# Antibody variants against an HPt domain-containing protein

Our target was a bacterial HPt domain-containing protein: MSKEFEIGLSLIRKVMPELEALLNAQDKLSARKMVNALFHPITASAYQIRVGSGPRKDELLKVLTPLVSQMRELSDLEALKESVRKLLEVLKDIEEELSATQEQKNV

We started from this antibody Fv, numbered sequentially along each chain: VH: QVQLQESGPGLVKPSETLSLTCTVSGFSPSSHRVHWVRQAPGKGLEWLGVIYQDGATRYNTPFTSRLTISVDTSKNQFSLKLSSVTAADTAVYYCARTGSLPFRHWGQGTLVTVSS VL: EIVLTQSPDFQSVTPKEKVTITCRASQSVGDFLHWYQQKPDQSPKLLIKHANTLESGIPSRFSGSGSGTDFTLTINSLEAEDAATYYCQQNDSAPYTFGQGTKLEIK

Every structure and change in binding described here was predicted by computation, and none was observed in an experiment.

## Light-chain positions 32 and 49

The first variant carried light Phe32Leu, in CDR-L1, and its predicted hold on the target was essentially unchanged. The phenylalanine had made no consistent contact, and the smaller leucine only grazed target Lys86. Neither side chain seemed to contribute much, and the starting design remained the parent sequence, the one on which new mutations were made.

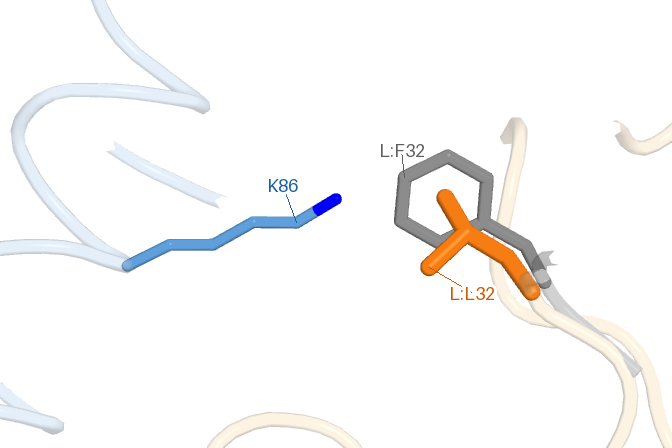
Light Phe32Leu near target Lys86, with the old binder laid onto the new pose, the old side chain in gray, the new one in orange and the target in blue. In every panel, a dashed line is a polar contact in that particular model; only those that persist from model to model count as bonds in the text.

For the light Lys49His variant, a framework change, the computed affinity held steady. The lysine had sat close to target Arg56, positive beside positive, while the histidine had no lasting contact. You might have expected a benefit from removing that pairing, but the repulsion apparently cost little. The parent sequence kept its lysine.

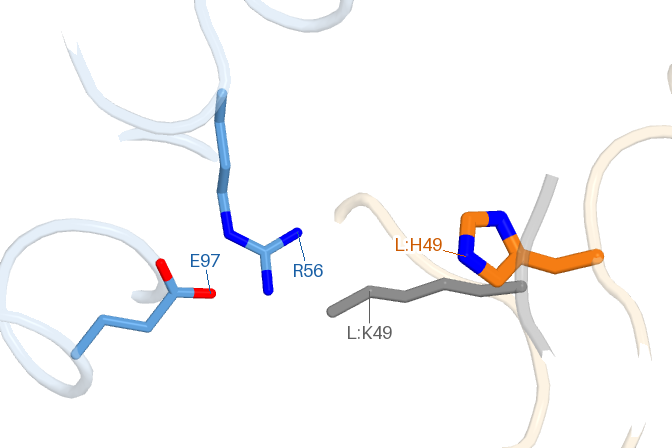
Light Lys49His, shown with target Arg56 and Glu97.

## The heavy-chain loops along target Glu82 to Glu96

What happened to predicted binding with heavy Arg33Leu, light Phe32Pro and light Lys49Asn together was that it went down sharply. Heavy Arg33, in CDR-H1, had formed salt bridges with target Glu82 and Glu89, whereas neither light-chain residue had held a favorable contact. The variant could not be placed reliably on the target. Leucine removed a charge and proline may have distorted CDR-L1, but we could not assign the loss to any one mutation. None was kept.

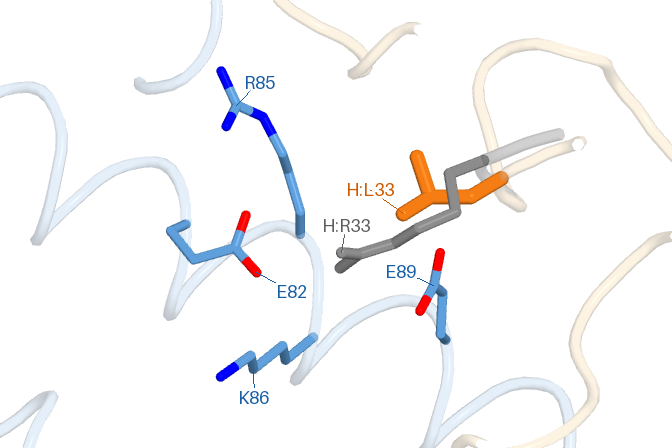
Heavy Arg33Leu laid onto the earlier pose, with target Glu82, Arg85, Lys86 and Glu89.

Following heavy Arg33Lys, Tyr52Asn and Asp54Leu, the modelled complex was far less stable. In CDR-H2, heavy Tyr52 had rested against target Arg85, and heavy Asp54 had paired with its charge. Lysine preserved the positive charge at heavy position 33, but the ring and the acid facing that target arginine were both gone. That offered a plausible explanation, though with no trustworthy structure to check it against. The parent sequence stood.

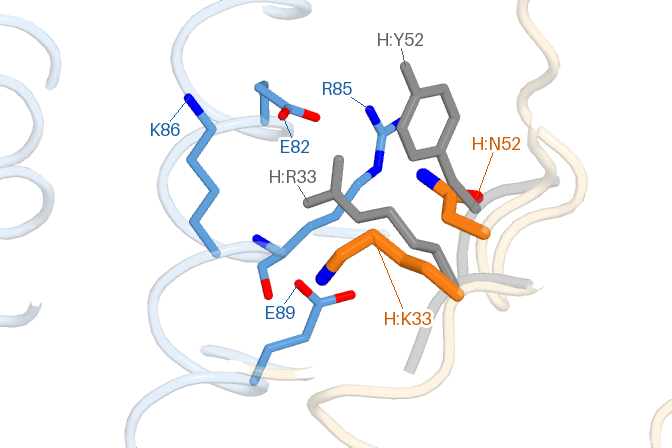
Heavy Arg33Lys and Tyr52Asn laid onto the earlier pose, with target Glu82, Arg85, Lys86 and Glu89.

Relative to the parent sequence, heavy Thr98Lys, in CDR-H3, made the predicted interaction much weaker. The threonine had lightly brushed target Glu89, so on charge alone a lysine looked reasonable. Yet no dependable binding arrangement emerged, perhaps because the long, charged side chain could not be accommodated there. Threonine stayed.

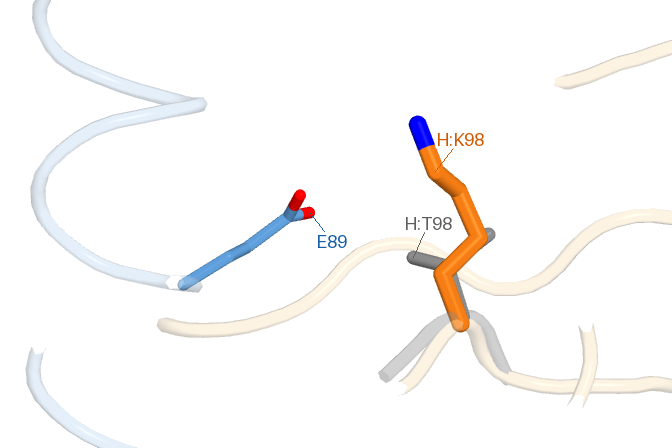
Heavy Thr98Lys laid onto the earlier pose, beside target Glu89.

In the heavy Ser31Met variant, the binder's computed hold on the target was far weaker. This CDR-H1 serine had lain against target Lys92, and with the longer, nonpolar methionine the antibody's position became uncertain. The contacts did not explain so large a loss, and the mutation was dropped.

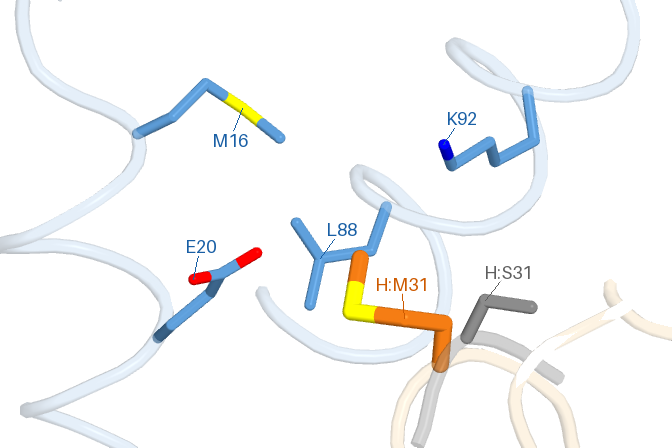
Heavy Ser31Met laid onto the earlier pose, with target Met16, Glu20, Leu88 and Lys92.

For the heavy Gly99Tyr variant, the predicted affinity declined steeply. The glycine, in CDR-H3, had just reached target Glu89 and Asp93, and the variant had no well-defined placement. A bulky ring may have crowded the target helix, or the loop may have needed the backbone freedom of glycine. Glycine was retained.

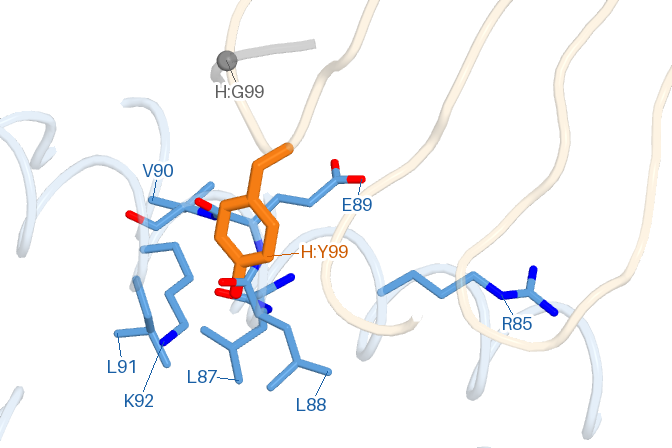
Heavy Gly99Tyr laid onto the earlier pose, with target Arg85 and Leu87 through Lys92.

With heavy Ser31Ile, Thr98Ser and Gly99Arg combined, predicted binding went down a long way. The original residues had lain beside target Lys92, Glu89 and Asp93, but the new complex was too uncertain for us to read its contacts. Losing the glycine may have mattered again, although the other mutations could also have contributed. All were discarded.

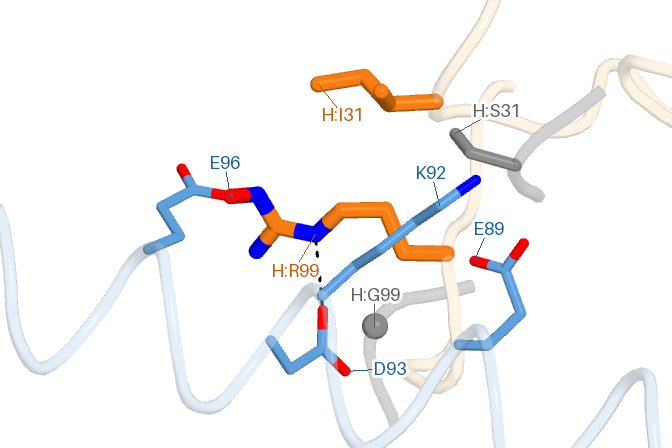
Heavy Gly99Arg and Ser31Ile, with target Glu89, Lys92, Asp93 and Glu96.

## The first and third loops of each chain

Following light Phe32Trp, the complex was predicted to be more stable. Where phenylalanine had found no regular partner, tryptophan lay against target Lys62, Val63 and Lys86. Its larger ring system probably reached a surface that phenylalanine and leucine could not cover, formed by the valine and the hydrocarbon stems of the lysines.

The effect spread to other residues. Heavy Leu101 settled against target Glu89 and Val90, and light Asp31 against target Lys62, while heavy Arg33 and Gln53 lost hydrogen bonds to target Glu89. This variant became the parent sequence.

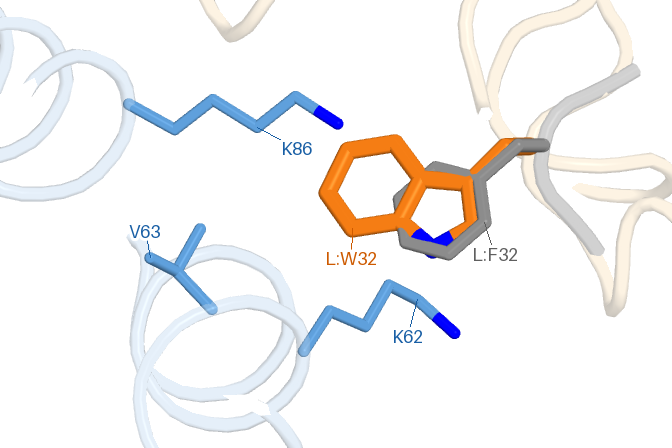
Light Phe32Trp with target Lys62, Val63 and Lys86, the old binder laid onto the new pose.

Relative to that new parent sequence, heavy Thr98Leu made the modelled interaction weaker. By now the threonine was hydrogen-bonded to target Glu89. Leucine, lacking a hydroxyl, merely skimmed that glutamate, and heavy Leu101 lost its packing there too. A new hydrogen bond from heavy Ser100 to target Asp93 apparently did not compensate, and the variant was set aside.

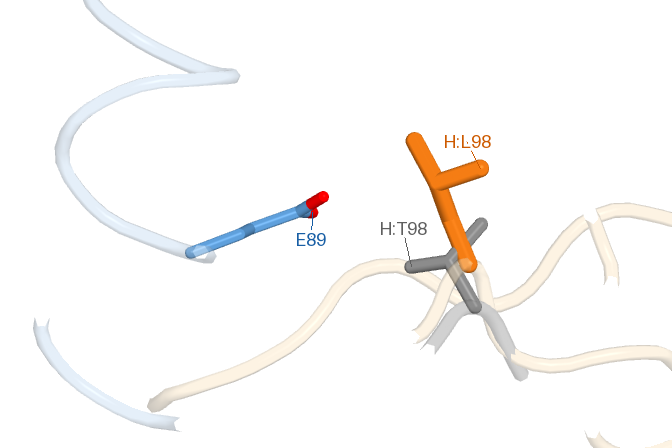
Heavy Thr98Leu beside target Glu89.

In the heavy Ser31Arg variant, the expected hold on the target was about the same. Contact with target Lys92 gave way to a salt bridge with target Glu95. Meanwhile, heavy His32 moved its hydrogen bond from target Asp93 to Glu96, and heavy Arg97 lost its salt bridge to that glutamate. The gains and losses seemed to cancel, and serine stayed. Notice that a long side chain was tolerated, so size alone could not explain the methionine result.

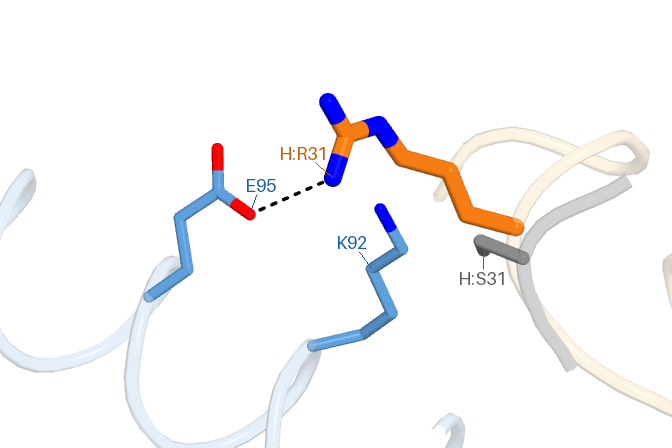
Heavy Ser31Arg with target Lys92 and Glu95.

For the variant with heavy Tyr52Lys, Arg97Lys and Thr98Asn, the computed affinity declined greatly. The tyrosine had lain against target Arg85, the arginine had bridged to target Asp93 and Glu96, and the threonine had bonded to target Glu89. No convincing bound structure replaced that arrangement. Repulsion between heavy Lys52 and target Arg85 was one possible cause, and altered polar geometry in CDR-H3 was another. The parent sequence was unchanged.

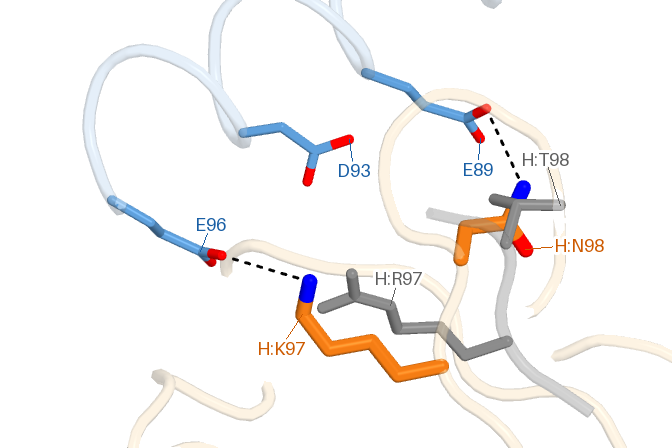
Heavy Arg97Lys and Thr98Asn, with target Glu89, Asp93 and Glu96.

What happened with light Asn91Asp, in CDR-L3, was that predicted binding went down. Both residues made a backbone hydrogen bond to target Lys86, so the added negative charge bought no salt bridge. Heavy Leu101 also lost its packing against target Glu89, but the contacts gave no clear cause for the decline. Asparagine remained.

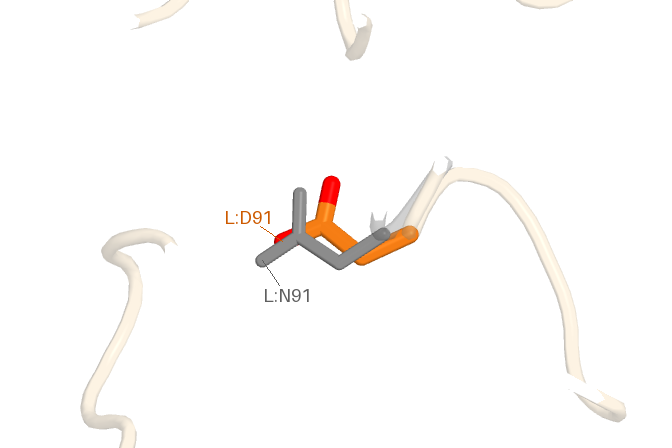
Light Asn91Asp, with no target residue near enough to be drawn.

## Heavy CDR-H1, CDR-H2 and their neighbors

Following heavy His32Arg, Asp54Glu and Thr98Leu, the modelled complex was far more stable. Heavy His32 had touched target Glu89 and Lys92 and hydrogen-bonded to target Asp93. Arginine kept the lysine contact and formed salt bridges with target Glu89, Asp93 and Glu96. Its long reach and broad positive tip seemed well suited to these acids on successive helical turns.

Heavy Asp54 had only grazed target Leu23 and Arg85 in the parent sequence. Glutamate, one carbon longer, rested against the leucine and formed a salt bridge with the arginine. Heavy Leu98 exchanged the threonine's hydrogen bond for packing against target Glu89. Heavy Ser31 and Gln53 also gained hydrogen bonds to target Lys92, although heavy Arg33 lost its bridge to target Glu82.

All three mutations entered the parent sequence, and the credit belonged to the set. Remember that heavy Thr98Leu alone had been unfavorable. Here it may have suited its new neighbors or simply been carried along.

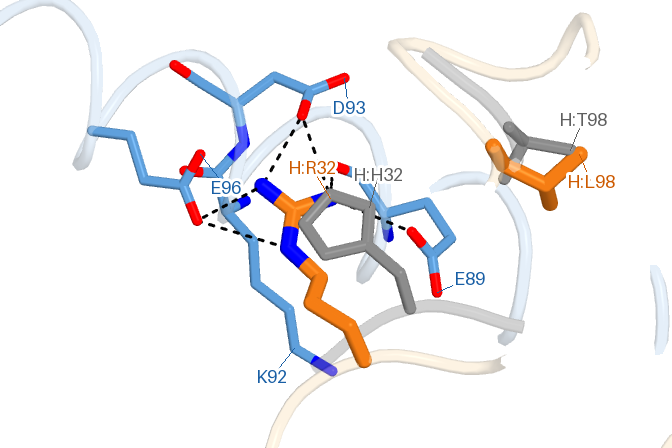
Heavy His32Arg and Thr98Leu, with target Glu89, Lys92, Asp93 and Glu96.

Relative to this parent sequence, heavy Arg32Leu made the predicted interaction much weaker. Leucine held no persistent contact, so the salt bridges to target Glu89, Asp93 and Glu96 disappeared, along with hydrogen bonds from heavy Ser31, Gln53 and Ser100. This suggested that the arginine both engaged the acidic patch and helped position the residues around it. Arginine was kept.

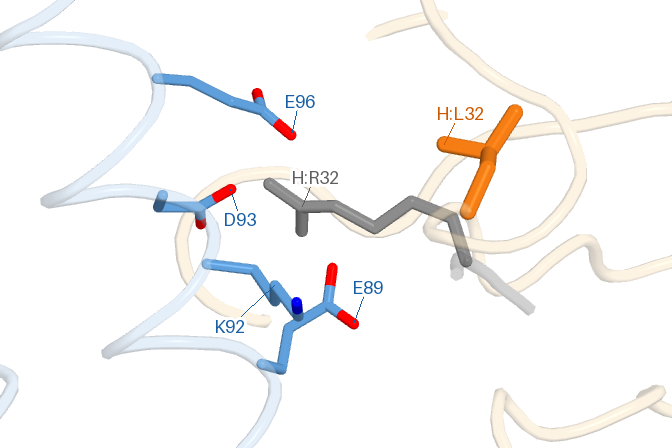
Heavy Arg32Leu with target Glu89, Lys92, Asp93 and Glu96.

In the heavy Glu54Arg variant, the binder's computed hold was far weaker. The glutamate's contacts with target Leu23 and Arg85 vanished, and the arginine found no stable substitute. The antibody also shifted, losing the contacts of heavy Gln53 with target Lys92 and light Tyr96 with target Glu82. Reversing the charge opposite target Arg85 was the likely cause, and glutamate stayed.

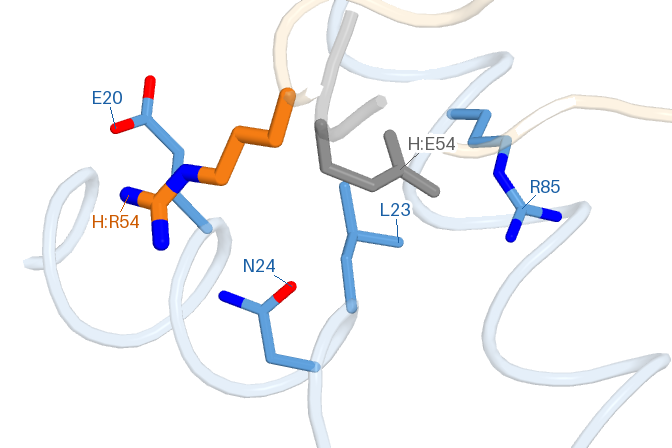
Heavy Glu54Arg with target Glu20, Leu23, Asn24 and Arg85.

For the heavy Arg33Glu variant, the predicted affinity improved. Arginine had formed a salt bridge with target Glu89. The new glutamate put a like charge beside that residue, yet nestled against it and made a backbone hydrogen bond to it.

Elsewhere, heavy Ser31 gained packing against target Lys92, and heavy Ser100 against target Arg56. Heavy Ser100 also gave up hydrogen bonds to target Glu59 and Asp93, and heavy Leu101 lost its packing against target Lys86. A closer local fit may have outweighed the repulsion, but the contacts did not fully explain the gain. The mutation was carried forward.

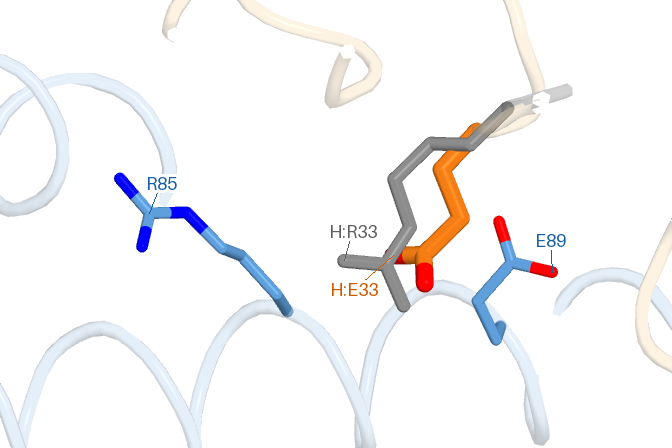
Heavy Arg33Glu with target Arg85 and Glu89.

## The interface as a whole

The best design overall combined light Phe32Trp with heavy His32Arg, Arg33Glu, Asp54Glu and Thr98Leu, and it was predicted to bind far better than the start.

This was its sequence: VH: QVQLQESGPGLVKPSETLSLTCTVSGFSPSSREVHWVRQAPGKGLEWLGVIYQEGATRYNTPFTSRLTISVDTSKNQFSLKLSSVTAADTAVYYCARLGSLPFRHWGQGTLVTVSS VL: EIVLTQSPDFQSVTPKEKVTITCRASQSVGDWLHWYQQKPDQSPKLLIKHANTLESGIPSRFSGSGSGTDFTLTINSLEAEDAATYYCQQNDSAPYTFGQGTKLEIK

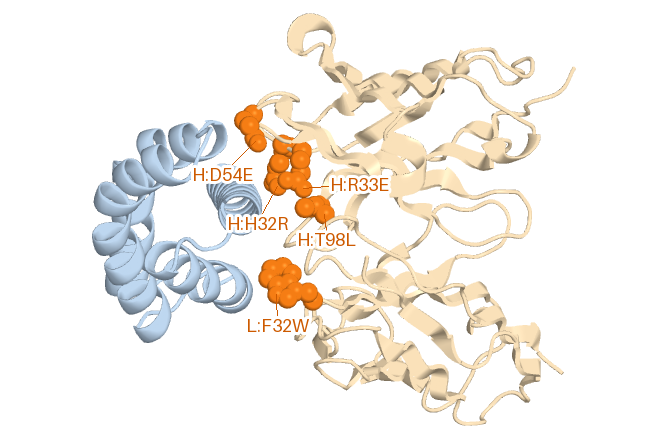
The whole final complex, with the target in pale blue, the binder in pale orange and the side chains that differ from the start as orange spheres.

So what did this target want from a binder? The predictions favored arginine at heavy position 32, facing target Glu89, Asp93 and Glu96, with heavy Arg97 sharing that acidic patch. They favored glutamate at heavy position 54, reaching target Leu23 and Arg85, with heavy Tyr52 lying against the same arginine. At light position 32 they favored a large aromatic, tryptophan, across target Lys62, Val63 and Lys86, next to the salt bridge from light Asp31 to target Lys62.

Other preferences came with conditions. Glutamate outperformed arginine at heavy position 33 in the one background where it was tried, and leucine at heavy position 98 was favored only in combination.

The predictions argued against leucine at heavy position 32, arginine at heavy position 54, lysine at heavy position 98, methionine at heavy position 31, aspartate at light position 91 and bulky replacements for heavy Gly99. Adding an opposite charge nearby was not enough. They favored side chains whose reach and shape also fitted the target's surface.